Scientist: The target is the molybdopterin synthase sulfur carrier subunit from Thermoproteaceae: MPRVKLAGVLVALAGGRDEVVLEGATVKEILSALSSISPKLYKRVVGEDGRPRADIYIAVNDVDIRLLSGLNTPVKKDDVVLLLAYIHPG

The starting binder is a nanobody, numbered sequentially rather than by an antibody scheme: QLQLVESGGGLVQAGGSMRLSCAASGFTSILSMGWHRQAPGKQRELVAKILFGEPIYDDSVKGRFTISRDNTKNTVYLQMNSLKVEDTAVYYCAATAMEYSTIEAYWGQGTQVTVSS

Where do they meet?

Colleague: Every structure and outcome here is computed, and none rests on a measurement. The site spans target strand residues I56, Y57 and L84, helical R66 and L67, and loop residues including A54, D55, D62 to D64, Y86 and H88. The binder's CDR1 reaches Y86, its CDR2 meets Y57, D62, L84 and Y86, and its CDR3 covers the surface around Y57 and R66. Its framework rests against D62, V63 and L67.

Scientist: The first design carries I56→N. The binder's I56, in CDR2, lies against target D62. Does predicted binding go up, go down or stay flat?

Colleague: Down, by a lot. The design has no reliable bound arrangement, so there are no new contacts to read. Asparagine may be too polar to replace isoleucine's packing. The start remains the running best.

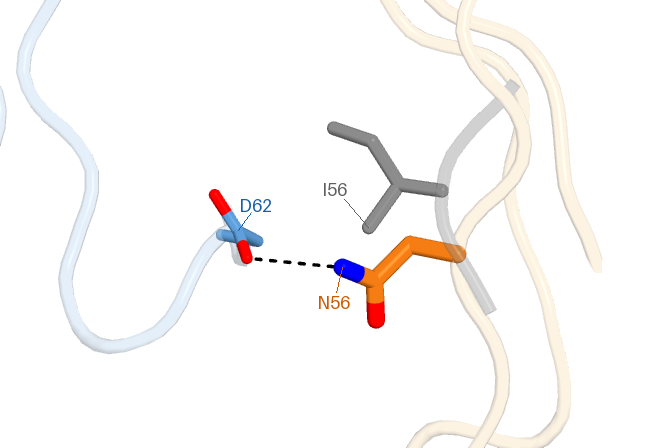
Binder I56→N beside target D62, with the old side chain gray, the new one orange and target residues blue. These views use one predicted model apiece and draw its polar contacts as dashes; a bond that most other predictions lack is treated as absent in the text.

Scientist: Next is K49→W, in CDR2. The lysine hydrogen-bonds to target Y57 and the backbone of D62, and also leans on D62. Is modelled binding stronger or weaker?

Colleague: Much weaker, with no convincing placement on the target. A bulky, rigid ring probably cannot stand in for a flexible positive side chain beside this acidic loop.

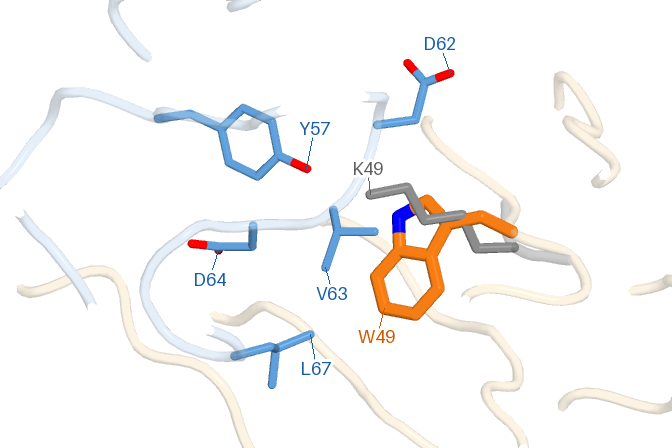
K49→W laid onto the earlier design's pose, with target Y57, D62, V63, D64 and L67.

Scientist: In CDR3, I103 touches target D55, I56, Y57 and R66, while its backbone hydrogen-bonds to A54 and R66. Rate I103→L as positive, negative or null for predicted affinity.

Colleague: Positive, most likely, and by a large margin, making this the running best. Leucine keeps both hydrogen bonds and trades packing against target R66 for Y86. Binder L31 also gains contact with target Y57. Moving the side chain's branch one carbon outward may suit the shape of this partly aromatic surface.

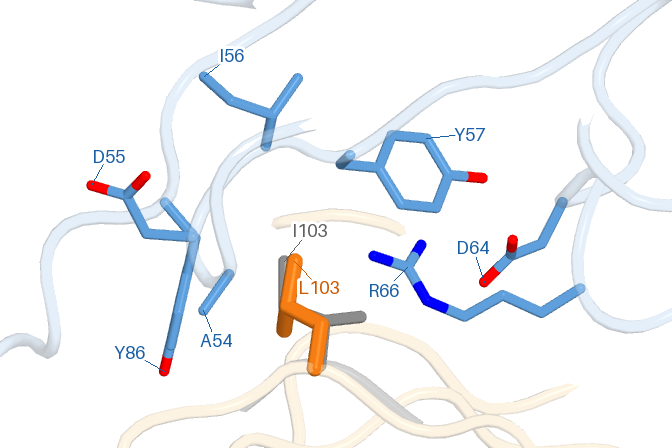
I103→L among target A54, D55, I56, Y57, R66 and Y86.

Scientist: Then L103→W replaces that leucine, which lies against target D55, I56, Y57 and Y86. Tag the prediction against the running best: better, worse or tie.

Colleague: Far worse. No credible complex emerges, which suggests that the double ring is too large for the space leucine fills.

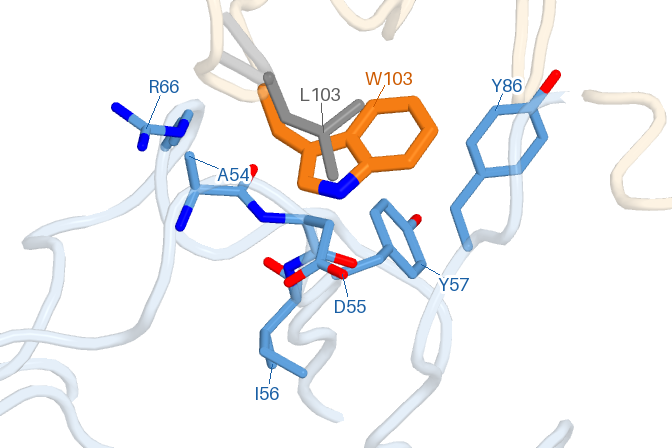
L103→W with target A54 to Y57, R66 and Y86.

Scientist: L103→F puts a single ring in place of the same leucine, by target Y57 and Y86. Is expected binding up, down or flat?

Colleague: Sharply down, again without a dependable binding position. Being hydrophobic is apparently not enough, and a flat ring may fit poorly where a compact branch sits. L103 stays.

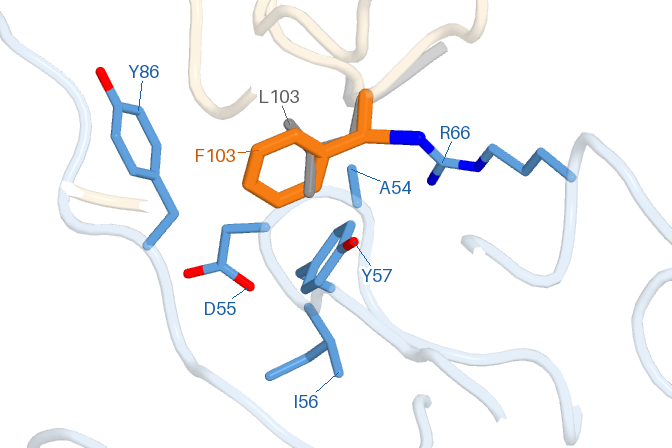
L103→F with target A54 to Y57, R66 and Y86.

Scientist: I56→H changes the binder isoleucine that rests on target D62. Is predicted binding stronger or weaker?

Colleague: Weaker. Histidine still touches D62, so the contacts don't explain the drop. Taken with the asparagine design, it hints that this position prefers a nonpolar side chain despite its acidic neighbour.

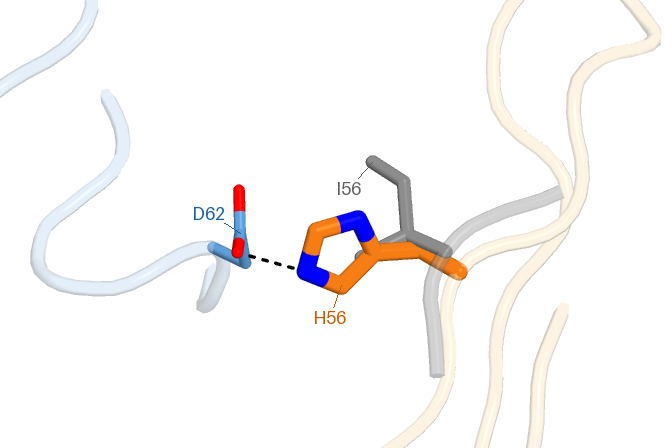
Binder I56→H beside target D62.

Scientist: In the running best, CDR3's M98 touches target D55 and Y86. Is M98→L positive, negative or null for computed affinity?

Colleague: Negative, most likely. Leucine keeps Y86 but loses D55. Methionine's longer, unbranched chain probably spans the two more easily.

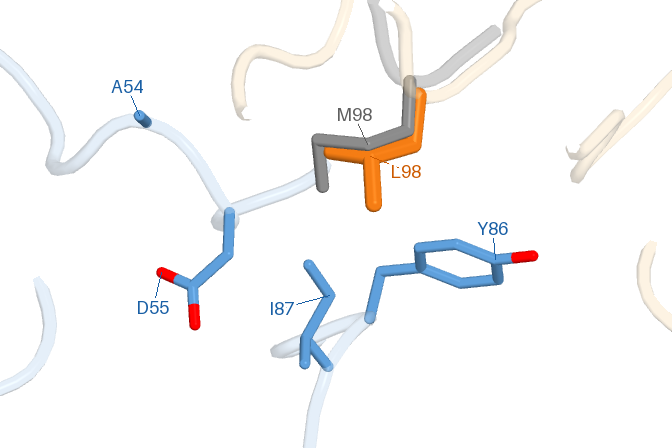
M98→L with target A54, D55, Y86 and I87.

Scientist: S101→Y enlarges a CDR3 serine that only grazes target A54. Is the prediction better, worse or a tie?

Colleague: A tie. Tyrosine also just brushes A54, so its extra bulk seems to find little to engage. The running best keeps serine.

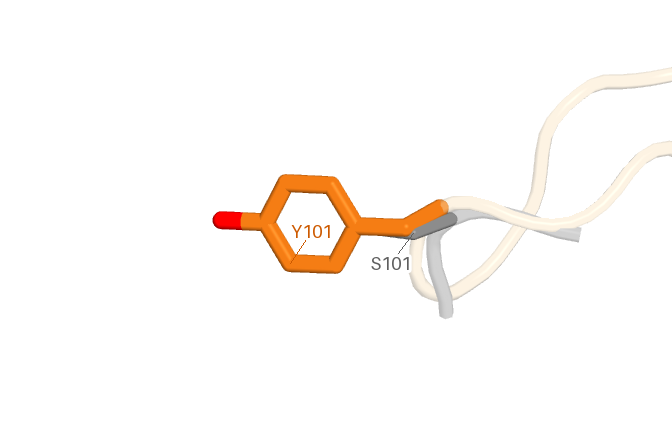
S101→Y, with no target residue near enough to be drawn.

Scientist: CDR3's T96 sits against target Y57 and hydrogen-bonds to D64. Does T96→R send modelled binding up, send it down or leave it flat?

Colleague: Far down, and the binder finds no trustworthy placement. A positive charge might look attractive near D64, but arginine probably needs more room than this threonine site offers.

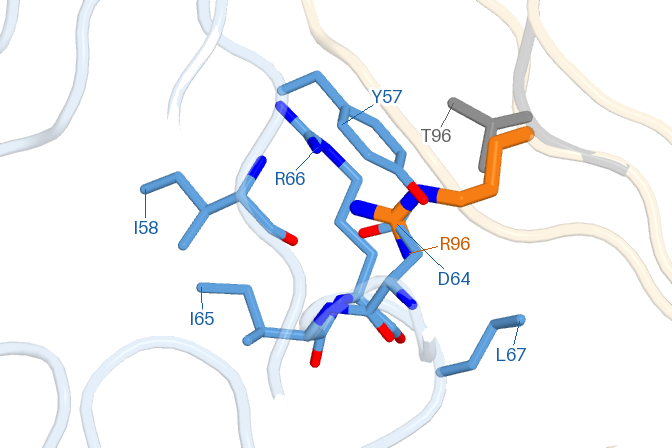
T96→R laid onto the earlier design's pose, near target Y57, D64, R66 and L67.

Scientist: K49→N shortens the lysine that bonds to target Y57 and the D62 backbone. Is binding expected to be stronger or weaker?

Colleague: Much weaker. Asparagine keeps the backbone bond but loses the Y57 bond and the packing against D62. Elsewhere, binder H36 shifts from target V63 to L67, binder F52 loses Y86, and binder A94 and T96 gain packing against L67 and D64 respectively. Losing lysine's reach and charge may unsettle the wider interface.

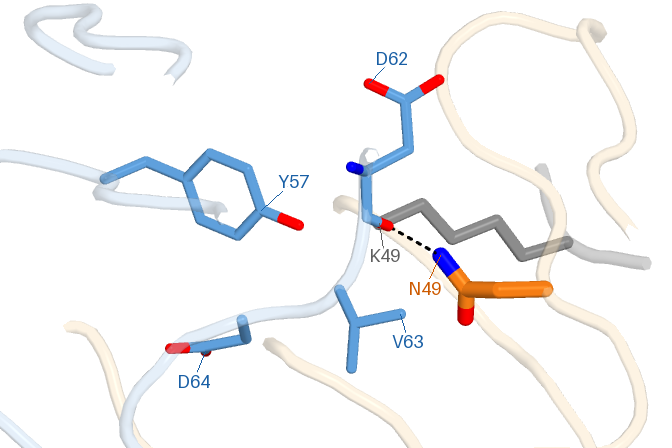
K49→N with target Y57, D62, V63 and D64.

Scientist: L103→Y swaps the leucine touching target D55, I56, Y57 and Y86 for a ring with a hydroxyl. Positive, negative or null for predicted affinity?

Colleague: Negative, most likely, and heavily so, with no reliable complex. Tryptophan, phenylalanine and tyrosine all fare alike, which points to a limit on size or shape here.

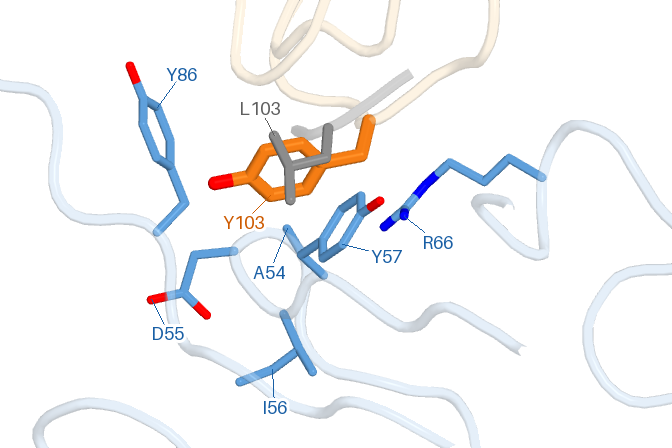
L103→Y laid onto the earlier design's pose, with target A54 to Y57, R66 and Y86.

Scientist: M98→S trims the methionine that spans target D55 and Y86. How would you tag the prediction: better, worse or tie?

Colleague: Far worse. Like leucine, serine keeps only Y86, yet it costs more. The likely difference is that serine gives up nonpolar surface as well as reach.

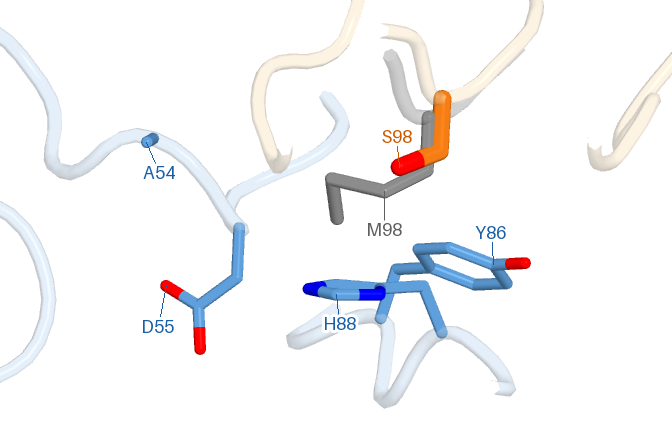
M98→S with target A54, D55, Y86 and H88.

Scientist: CDR3's A105 nestles against target R66 and L67. With A105→W, is computed binding up, down or flat?

Colleague: Steeply down, with no convincing bound arrangement. Alanine probably lets the binder lie close to the target helix, where tryptophan would crowd it.

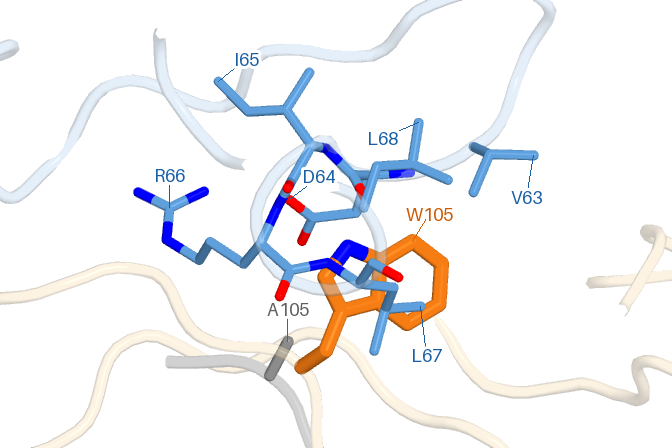
A105→W laid onto the earlier design's pose, with target V63 to L68.

Scientist: In the running best, CDR1's S29 hydrogen-bonds to target Y86 and H88 and rests against H88. Does S29→D make predicted binding stronger or weaker?

Colleague: Stronger, and this becomes the running best, with D29 joining L103. Aspartate keeps both hydrogen bonds and the H88 contact, and adds packing against Y86. Its carboxylate may be a better acceptor for the tyrosine hydroxyl and the histidine ring's NH.

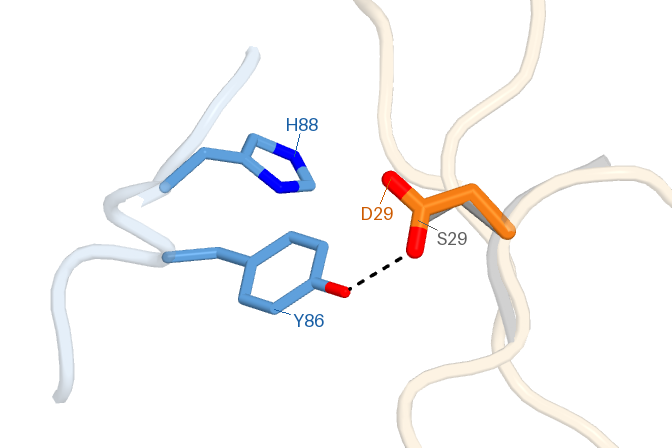
S29→D beside target Y86 and H88.

Scientist: CDR2's F52 lies on target L84 and Y86. Rate F52→L for modelled affinity: positive, negative or null?

Colleague: Positive, most likely, so L52 is carried into the running best. Leucine touches the same residues, so the contacts alone don't account for the gain. A smaller, branched side chain may settle more comfortably on this hydrophobic patch.

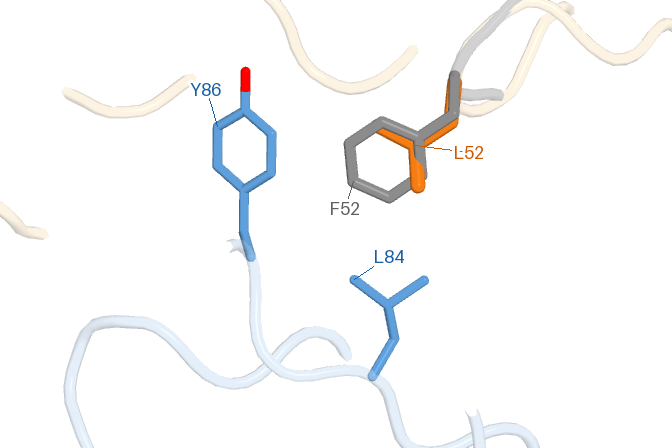
F52→L beside target L84 and Y86.

Scientist: Its neighbour L51 touches target Y57. Is L51→P predicted to be better, worse or a tie?

Colleague: Far worse. Proline makes no lasting contact with the target. Besides giving up the packing against Y57, it restricts the backbone and removes an amide hydrogen, which could distort CDR2.

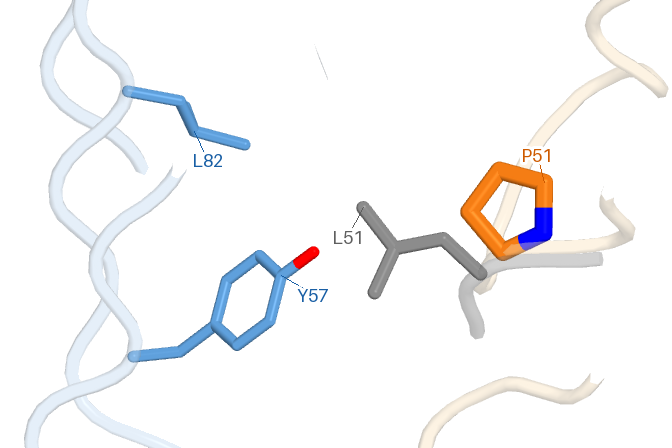
L51→P with target Y57 and L82.

Scientist: T102→G removes a CDR3 side chain that rests on target A54. Is expected binding up, down or flat?

Colleague: Flat. Glycine scarcely reaches A54, which suggests that threonine's contact contributes little. The running best retains T102.

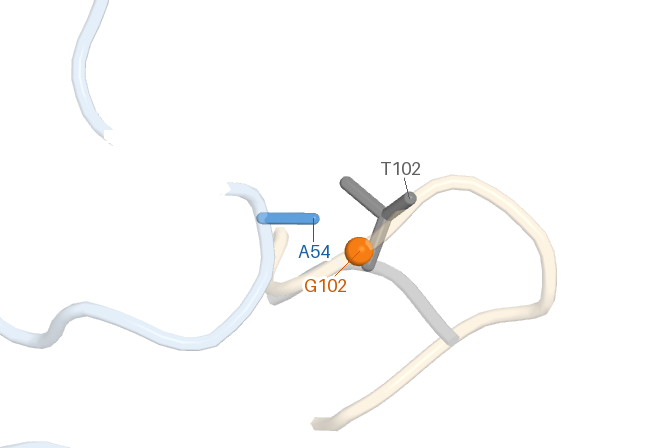
T102→G beside target A54.

Scientist: K49→R exchanges the lysine bonded to target Y57 and the D62 backbone for another positive residue. Is modelled binding stronger or weaker?

Colleague: Neither; about equal, so K49 stays. Arginine replaces lysine's contacts with a salt bridge to D62, and binder A94 gains contact with target L67. Set beside tryptophan and asparagine, this suggests that a long, flexible, positive side chain matters more than the exact bonds it makes.

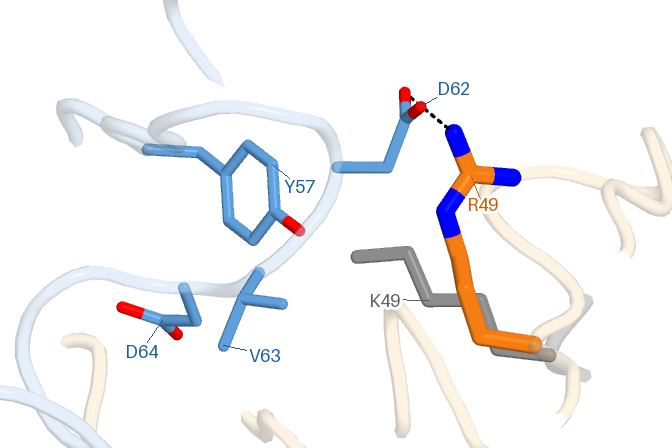
K49→R with target Y57, D62, V63 and D64.

Scientist: Which design ranks highest overall?

Colleague: The one combining the mutations I103→L, S29→D and F52→L. It ranks far above the start, and its interface is predicted with confidence. Its sequence is: QLQLVESGGGLVQAGGSMRLSCAASGFTDILSMGWHRQAPGKQRELVAKILLGEPIYDDSVKGRFTISRDNTKNTVYLQMNSLKVEDTAVYYCAATAMEYSTLEAYWGQGTQVTVSS

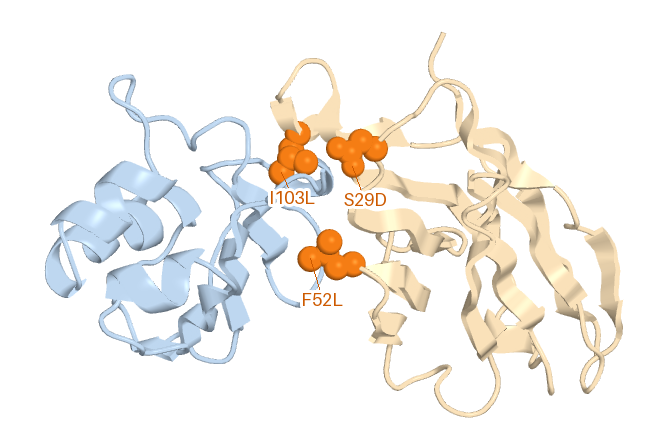
The whole final complex, with the target pale blue, the binder pale orange and the side chains that differ from the start as orange spheres.

Scientist: So what does this target want from a binder?

Colleague: The predictions favor nonpolar, non-aromatic side chains around target Y57 and Y86. That means leucine at binder 103, whose backbone also bonds to target A54 and R66, leucines at 51 and 52, and methionine at 98 to reach both D55 and Y86. At the target's acidic loop, they favor lysine or arginine at binder 49 and isoleucine at binder 56 beside D62, with a small threonine at 96 bonding to D64. Target Y86 and H88 are better matched by aspartate than by serine at binder 29.

Binder positions 101 and 102 tolerate the mutations tried, with no predicted gain. The predictions argue against aromatic rings at 103, bulk at 96 or 105, neutral replacements at 49, polar ones at 56, shorter side chains at 98 and proline at 51.